# Antibody Fv variants against a histidine kinase-like ATPase domain

A binder at this site has to cover nonpolar patches on exposed strands while satisfying acidic and basic side chains in the adjoining loops, where displacing water is costly unless polar partners replace it. The target is a histidine kinase-like ATPase domain-containing protein from Geodermatophilaceae.

Target sequence: MNREPTSPVWPSAPPPAAEQGLTWSLDHVSQLPRVRAQLRRHLAEGRSEDPTPESTDLDDQLVLAFDEMASNALRHGGGGVVARVAPHGASWLVEVCDEAPVSPPTPAVDRDPSQGGLGLHLIAEMATAHGWHTHGRAKSVWALLPR

Starting Fv: VH: EVQLVESGGGLVQPGGSLRLSCAASGFTISGKRMNWVRQAPGKGLEWVGEIYGEDKIYTTHYAESVKGRFTISRDDSKNSLYLQMNSLKTEDTAVYYCARLLSAFSTNPDLKGGFDPWGQGTTVTVSS VL: DIVMTQTPLSLSVTPGQPASISCKSSQSGPPWLFPLYFNWVLQKPGQSPQRLIYEASKLASGVPDRFSGSGSGTDFTLKISRVEAEDVGVYYCMQSLGLPTFGQGTKLEIK

Modelled complex:
């Protein structure tokens, strides 16, 4: 239960290549409830079998990670955000882009939990891989979550 | 109705200096990414440099060909953009345009991507 | 810097005939991201440049639907289905993912 992040700063690494997925343009956290519903619908529609408790737990992890990553970019990116979820092998790639390339994402290890959300450090513990990268003026923050 | 108007062009000798101005109307430049683009006679468009708004602490970037000689500044209270050109060379002869770079991540499709608007241009001639 | 290379550099087209302009970038960037930063610009004779197409394929306001843009990866194309006299000018591709860069321009003339 008491976990320490492996790094105070997410690794600098490009996102892995991923298949076509869902993409959203966001400018306010109030859009996130609708986006979460769309994501859950997409996950359900992509299955040929009924959900299990285990697949439901993985879906919940993905939605939670997406929500926290998108919220973080909206709070700290200083503008619009483009987010996507796409298949990558046995994982989902969650990728959030903004136009704030001057600093890496910082895990919220010193942040008061009462300010809401999990913080990026908890996403790093759920992810099988994670990082951030810049492509010119765009900053990408990404994580691979089990599917 | 959304407009940018450049001024301050003219004839200068090599090694001289000139200051261009760009006045915006119909929108406010505050928070916007403002740019200078030039076009030498009979040539294509060449980006000169950019300046971000306060949210990025007015960060500037320049084309390698002008770095160290040109300085972009802005005065948001006057809705104006400036280009200070020092140590001018004959290859700096061009029409100079100011332009607003629209965010690729805007959710407003009318304000999404590319340069819009462009100014009408002001001519700088550097000759001995 | 991302180098943008246009072909052809000059076109002479009979009115009513189609025209096609290609632009190749020196870097692809992520395939889903780079097109968001890819644009076409038109400069008519004696005028300032104007935004023609944004996000690789979206028409700017007031641009007739005979214009279209497409492309992915490093290869992008502007098409005019039926060239009209008012289409004369110089067409530039540009990208703004990195420091903005323009193609060399393609001059379109009427035969």
């Amino acid at each position: 239960m008491n976990r320490e992040p492996t790094s105070p700063v997410w690794p600098s690494a490009p996102p892995p290549a991923a298949e076509q997925g869902l993409t959203w343009s966001l400018d306010h956290v109030s859009q996130l409830p609708r986006v979460r519903a769309q994501l859950r619908r997409h996950l359900a529609e992509g299955r040929s079998e009924d959900p299990t408790p285990e697949s439901t737990d993985l879906d919940d992890q993905l939605v939670l990670a997406f929500d926290e990553m998108a919220s973080n970019a909206l709070r700290h990116g200083g503008g619009g955000v483009v987010a996507r979820v796409a298949p990558h092998g046995a994982s989902w790639l969650v990728e959030v882009c903004d136009e704030a390339p001057v600093s890496p994402p910082t895990p919220a290890v010193d942040r008061d939990p009462s300010q809401g959300g999990l913080g990026l450090h908890l996403i790093a513990e759920m992810a099988t891989a994670h990082g951030w990268h810049t492509h010119g003026r765009a900053k990408s923050v990404w994580a691979l979550l089990p599917r | 109705e959304v407009q940018l108007v450049e001024s301050g062009g003219g004839l200068v000798q090599p090694g001289g200096s000139l200051r261009l101005s760009c006045a915006a109307s119909g929108f406010t430049i505050s928070g916007k990414r403002m740019n200078w683009v030039r076009q030498a006679p009979g040539k294509g468009l060449e980006w000169v440099g950019e300046i971000y708004g306060e949210d990025k602490i007015y960060t500037t970037h320049y084309a390698e060909s002008v770095k160290g000689r040109f300085t972009i500044s802005r005065d948001d209270s006057k809705n104006s953009l400036y280009l200070q050109m020092n140590s001018l060379k004959t290859e700096d002869t061009a029409v100079y345009y100011c332009a607003r770079l629209l965010s690729a991540f805007s959710t407003n499709p009318d304000l999404k991507g590319g340069f819009d608007p462009w100014g009408q241009g002001t001519t700088v001639t550097v000759s001995s | 810097d991302i180098v943008m290379t246009q072909t052809p550099l000059s076109l002479s087209v009979t009115p009513g005939q189609p025209a096609s302009i290609s632009c190749k970038s020196s870097q692809s960037g992520p395939p889903w991201l780079f097109p968001l930063y890819f644009n076409w610009v038109l400069q008519k004779p004696g005028q300032s440049p104007q935004r023609l197409i944004y996000e690789a394929s979206k028409l700017a306001s007031g641009v007739p639907d005979r214009f279209s843009g497409s492309g992915s990866g490093t290869d992008f194309t502007l098409k005019i289905s039926r060239v009209e006299a008012e289409d004369v000018g110089v067409y530039y591709c540009m990208q703004s993912l990195g420091l903005p860069t323009f193609g060399q321009g393609t001059k379109l003339e009427i035969k």

All structures and binding effects here are computed predictions, with no experimental measurement behind them. Numbering is sequential along each chain and follows no antibody scheme. Binder residues are marked heavy or light, and unmarked residues belong to the target. Each design is built on and compared with the baseline, the best design so far, which is initially the starting Fv.

1. Heavy L101W, in CDR-H3, is strongly disfavored by the calculation. The leucine only grazes R137, and with tryptophan the model finds no reliable binding arrangement. The large ring system probably does not fit this close to the target's charged loops.

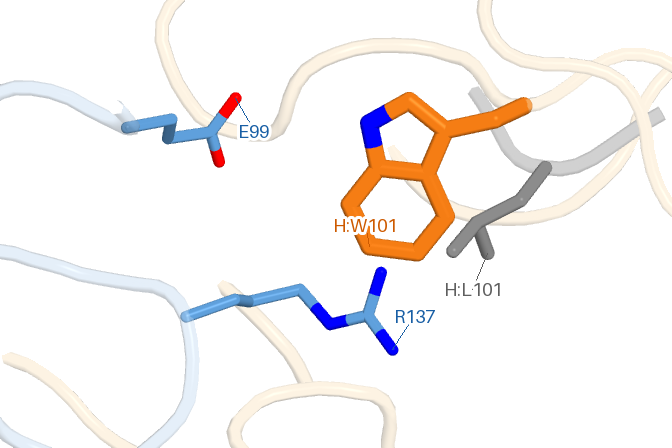
Heavy L101W is shown with the old side chain in gray, the new one in orange, and target E99 and R137 in blue. Dashes in these pictures mark polar contacts in a single prediction; the text goes by what most predictions agree on, which may be fewer bonds.

2. The calculation strongly disfavors heavy Y52R, in CDR-H2. Tyrosine hydrogen-bonds to R137, whereas the arginine variant cannot be placed on the target with confidence. Repulsion between neighboring positive charges is a likely cause.

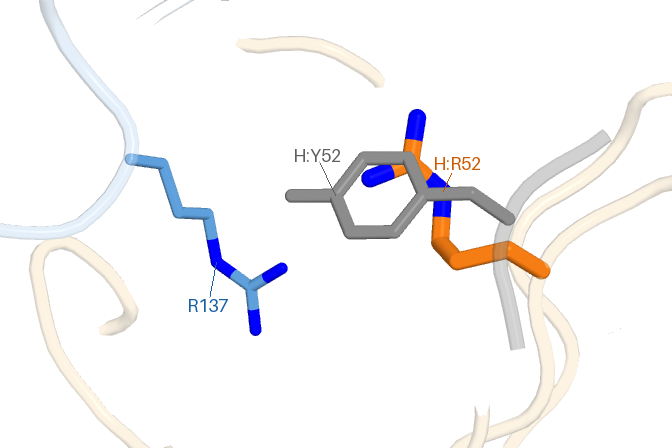
Heavy Y52R is shown beside target R137.

3. Heavy E50I, also in CDR-H2, is disfavored by a wide margin. Glutamate forms a salt bridge with R137, and isoleucine yields no dependable complex. A hydrocarbon side chain cannot compensate the arginine's charge, which suggests that R137 needs an acidic partner here.

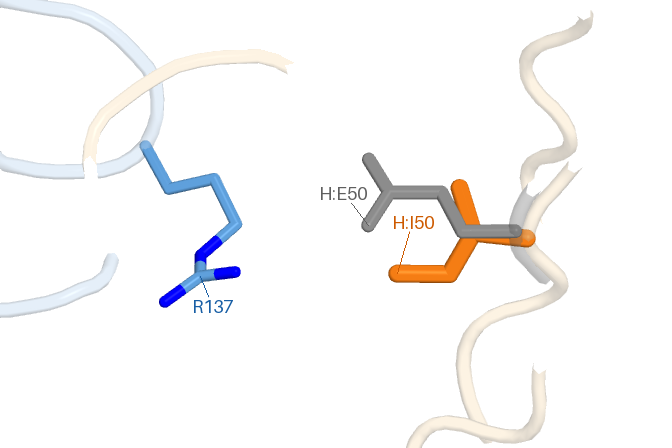
Heavy E50I appears with target R137.

4. With heavy D55W in CDR-H2, the design is strongly disfavored. Aspartate makes only marginal contact with G78, yet the tryptophan variant has no well-defined placement. So slight a contact does not explain the result; added bulk or lost negative charge could contribute.

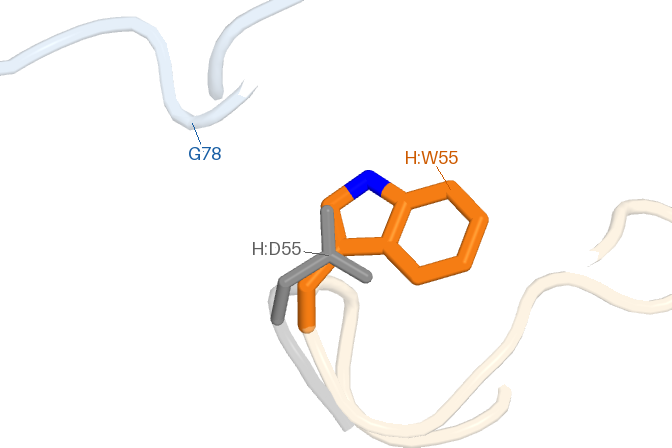
Heavy D55W is drawn with target G78.

5. Light L36F, in CDR-L1, is favored by the calculation. Leucine has no consistent target contact, while phenylalanine rests against V82 on a strand. Nearby, light W32 gains packing against T23, and light L33 against C97. The larger side chain appears to extend nonpolar coverage of the strands and help its loop settle there. The substitution is carried forward in the new baseline.

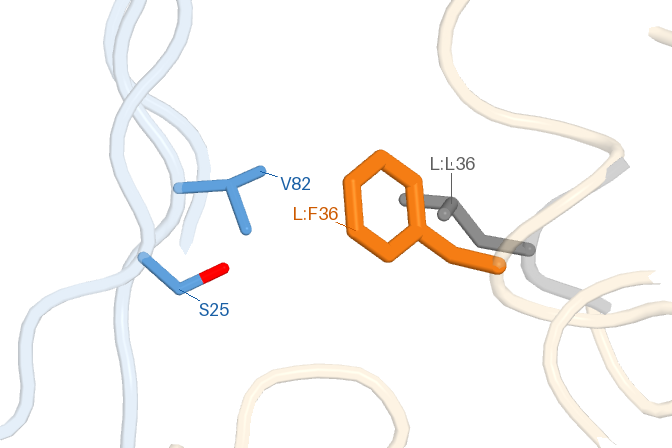
Light L36F is shown with target S25 and V82.

6. Heavy I57G, in CDR-H2, leaves the prediction essentially unchanged. Neither residue steadily engages the target, so this side chain seems to contribute little to the interface. The baseline keeps isoleucine.

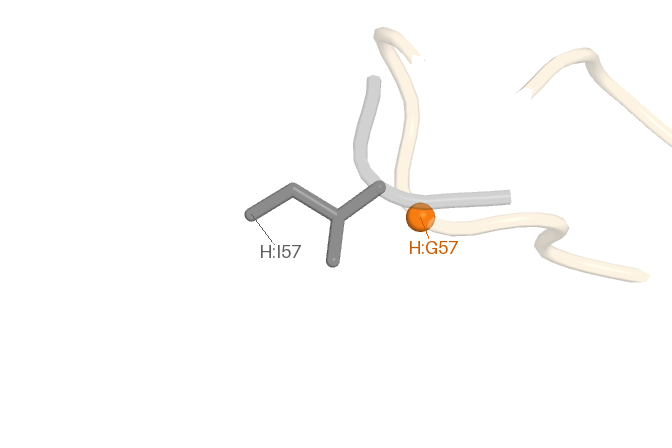
Heavy I57G is shown with no target residue near enough to draw.

7. The calculation disfavors light S96Q, in CDR-L3. Serine's backbone hydrogen bond to R137 gives way to a glancing contact. Although light L97 gains packing against G136, light Y37 loses its hydrogen bond to E99 and its packing against E99 and R137. The longer glutamine probably disturbs a closely fitted group of residues.

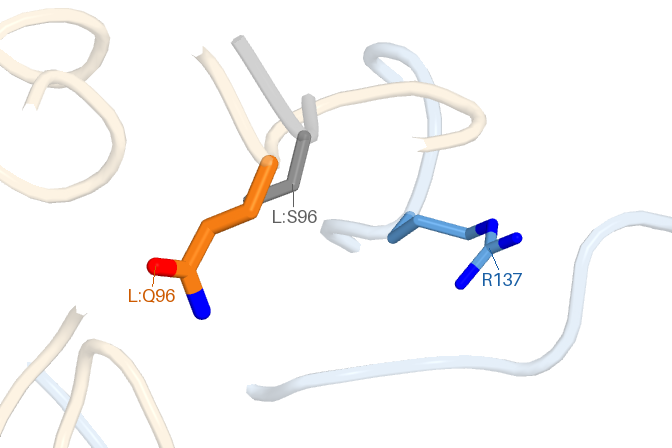
Light S96Q appears beside target R137.

8. Heavy L101F, in CDR-H3, is heavily disfavored. Leucine's faint contact with R137 becomes a faint contact with E99, but the larger changes occur around it. Heavy R33 loses its salt bridge with E99, light Y37 its packing against R137, and light S96 its backbone hydrogen bond to R137. Together with the tryptophan result, this suggests that an aromatic ring here crowds the polar network.

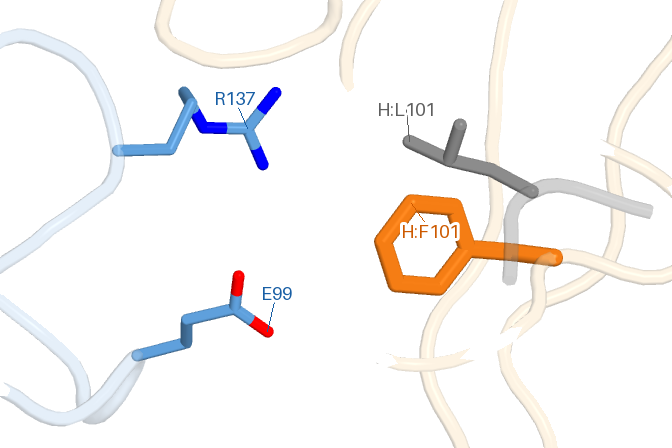
Heavy L101F is drawn with target E99 and R137.

9. Light Y37K, in CDR-L1, is disfavored. Tyrosine hydrogen-bonds to E99 and lies against E99, R137 and A138; lysine offers only a salt bridge with E99. The heavy chain gains contacts: a hydrogen bond from heavy Y52 to the E99 backbone, packing of heavy T59 against P101, and a backbone hydrogen bond from heavy T107 to D27. However, heavy R33 loses its E99 salt bridge, light W32 its C97 packing, and light S96 its backbone bond to R137. The new interactions apparently cannot make up for the ring's fit.

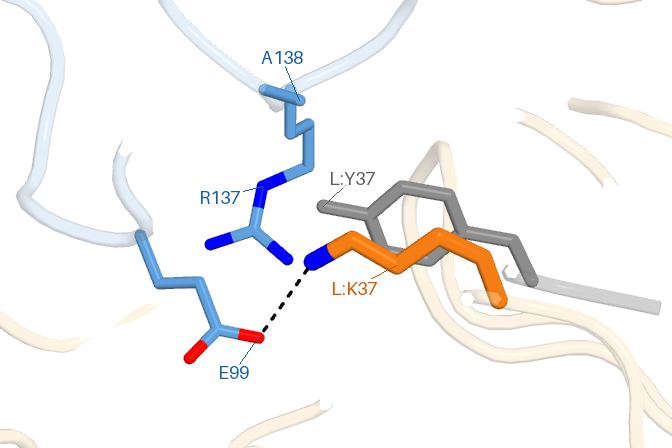
Light Y37K is shown among target E99, R137 and A138.

10. Light L97G, in CDR-L3, is strongly disfavored by the calculation. The backbone-to-backbone hydrogen bond with R137 survives, but leucine's packing against H135 disappears, as does that of light Y37 against E99. The side chain therefore seems important in its own right, and glycine may also loosen the loop.

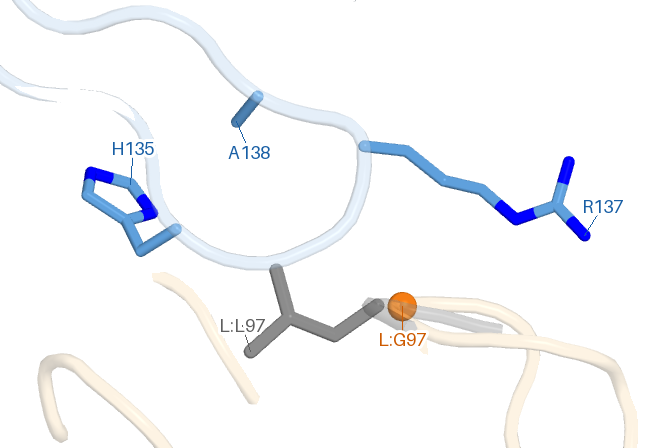
Light L97G appears with target H135, R137 and A138.

11. The calculation disfavors heavy F105K, in CDR-H3, by a large margin. Phenylalanine covers a broad patch made of G80, V81, V82, C97, D98 and E99, and with lysine no credible complex emerges. Despite the acidic residues in that patch, a flexible, charged chain is probably a poor replacement for a flat nonpolar ring.

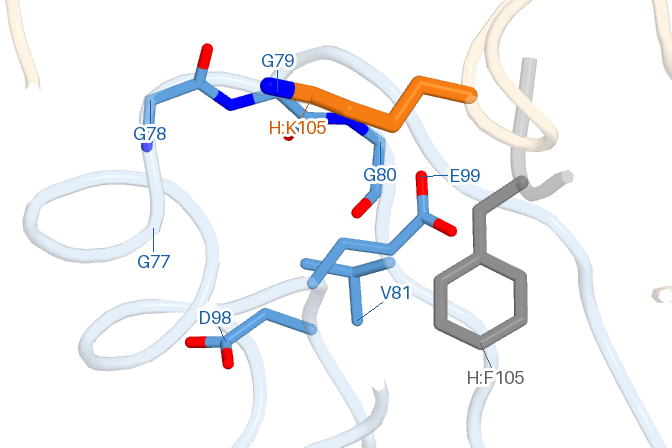
Heavy F105K is overlaid on the earlier design's pose, with target G77, G78, G79, G80, V81, D98 and E99.

12. Light L97I comes out about level with the baseline. Isoleucine preserves both the H135 packing and the backbone-to-backbone bond with R137, suggesting that either branched hydrocarbon suits this CDR-L3 position. Leucine is retained.

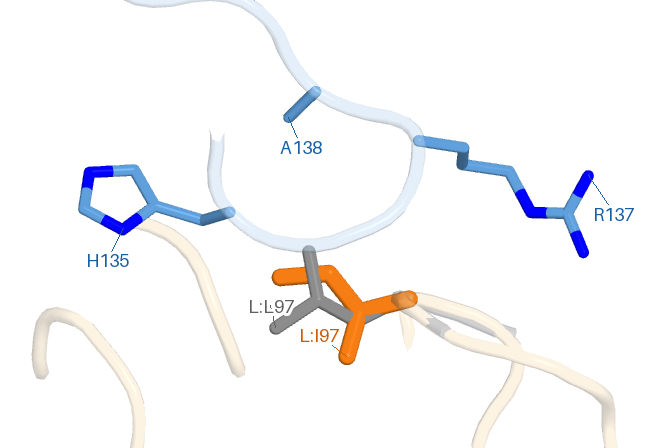
Light L97I is drawn with target H135, R137 and A138.

13. At the same position, light L97H is disfavored. Histidine also keeps the H135 packing and the R137 backbone bond. Elsewhere, heavy K112 gains a hydrogen bond to S25 and light W32 reaches A83, but light Y37 loses its E99 hydrogen bond and its packing against E99 and R137. The cost of the polar ring may thus be indirect, arising from the disturbed tyrosine.

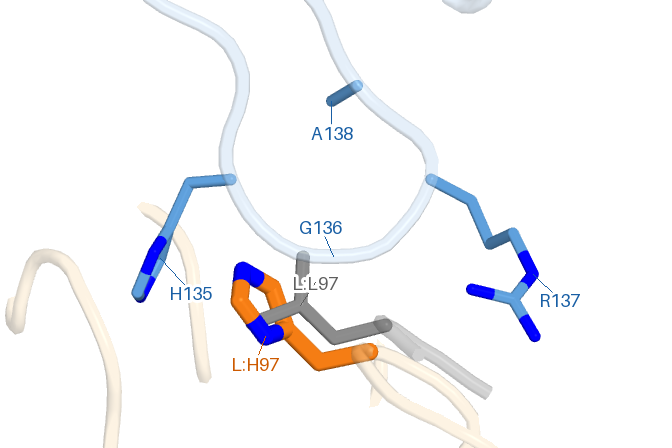
Light L97H is shown with target H135, G136, R137 and A138.

14. Light Y37V, in CDR-L1, is sharply disfavored. Valine maintains none of tyrosine's contacts with E99, R137 and A138, and light S96 and light G98 both lose their backbone hydrogen bonds to R137. Heavy K112 gains a hydrogen bond to S25 and light F36 meets T23, without offsetting the loss. Valine is probably too short to reach the target and support the neighboring CDR-L3 contacts.

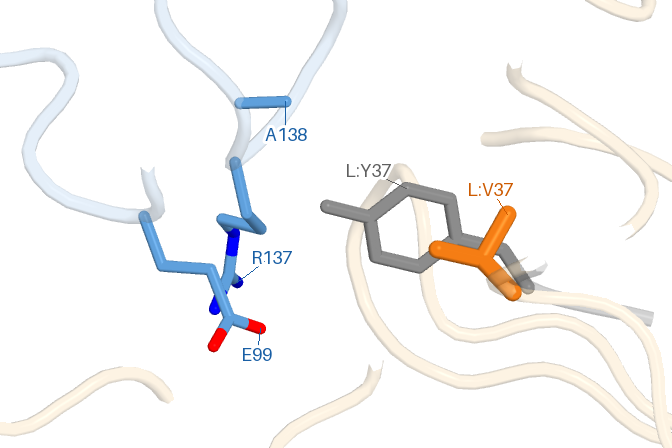
Light Y37V appears with target E99, R137 and A138.

15. The calculation favors heavy R33N, in CDR-H1. Arginine lies against E99 and forms a salt bridge with it, but also sits close to the positive charge of R137. Neutral asparagine merely brushes R137, and heavy K56 gains a hydrogen bond to the E99 backbone. Relief of repulsion, perhaps helped by that bond, appears to outweigh the lost salt bridge. The substitution joins light L36F in the baseline.

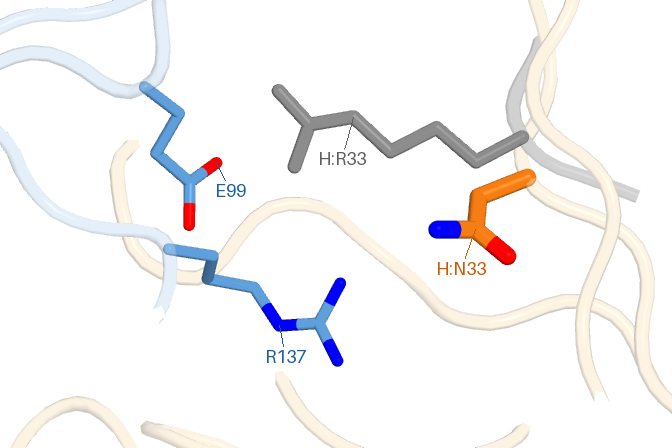
Heavy R33N is drawn with target E99 and R137.

16. Light Y37R, in CDR-L1, is strongly disfavored. Where tyrosine fits against E99, R137 and A138, arginine leaves the binding arrangement uncertain. It could in principle pair with E99, but it removes the aromatic ring and would bring positive charge near R137, both plausible reasons for the result.

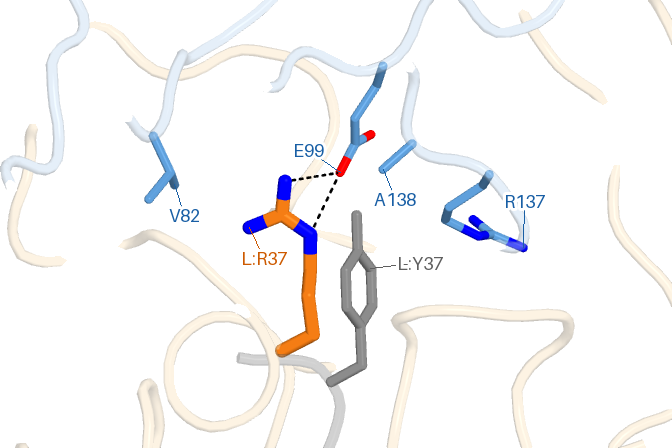
Light Y37R is shown with target V82, E99, R137 and A138.

17. Heavy Y52L, in CDR-H2, is neither clearly favored nor disfavored. Leucine gives up tyrosine's hydrogen bond to R137 and only skims that residue. The bond seems dispensable in this baseline, which supports charge as the problem with heavy Y52R. Tyrosine stays.

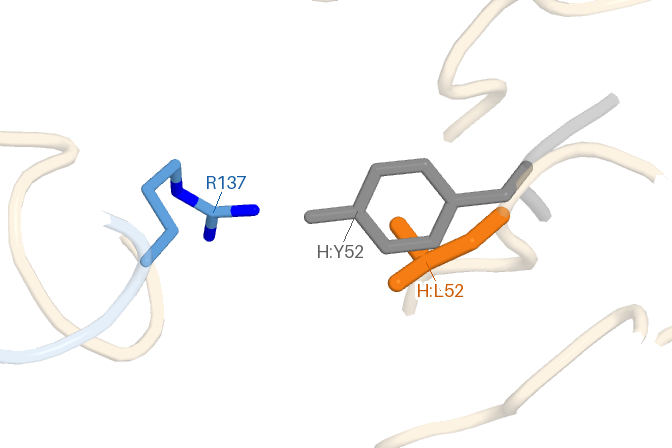
Heavy Y52L appears beside target R137.

The best design overall carries light L36F and heavy R33N, and the calculation strongly favors it over the starting Fv. Its interface is predicted with confidence.

Final Fv: VH: EVQLVESGGGLVQPGGSLRLSCAASGFTISGKNMNWVRQAPGKGLEWVGEIYGEDKIYTTHYAESVKGRFTISRDDSKNSLYLQMNSLKTEDTAVYYCARLLSAFSTNPDLKGGFDPWGQGTTVTVSS VL: DIVMTQTPLSLSVTPGQPASISCKSSQSGPPWLFPFYFNWVLQKPGQSPQRLIYEASKLASGVPDRFSGSGSGTDFTLKISRVEAEDVGVYYCMQSLGLPTFGQGTKLEIK

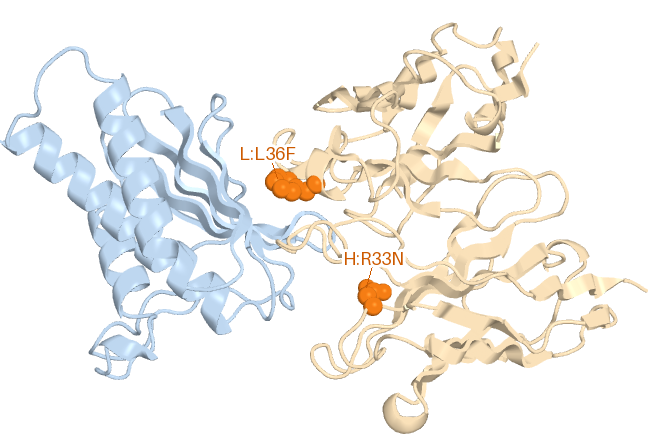
The whole final complex is shown with the target in pale blue, the binder in pale orange, and the side chains from light L36F and heavy R33N as orange spheres.

On the target's strands, the predictions favor broad aromatic coverage: heavy F105 across V81, V82 and C97, with light W32 and light F36 also meeting V82. Against H135, they favor a branched nonpolar side chain, leucine or isoleucine, at light 97.

Around the charged loops, they favor an acid at heavy 50 to pair with R137, intact CDR-L3 backbone hydrogen bonds to that arginine, and tyrosine at light 37 to combine packing with a hydrogen bond to E99. Neutral asparagine is preferred to arginine at heavy 33, while heavy 52 tolerates leucine and heavy 57 tolerates glycine.

The predictions argue against aromatic bulk at heavy 101, tryptophan at heavy 55 and the longer glutamine at light 96. They also argue against positive charge near R137, even where it offers a salt bridge to E99.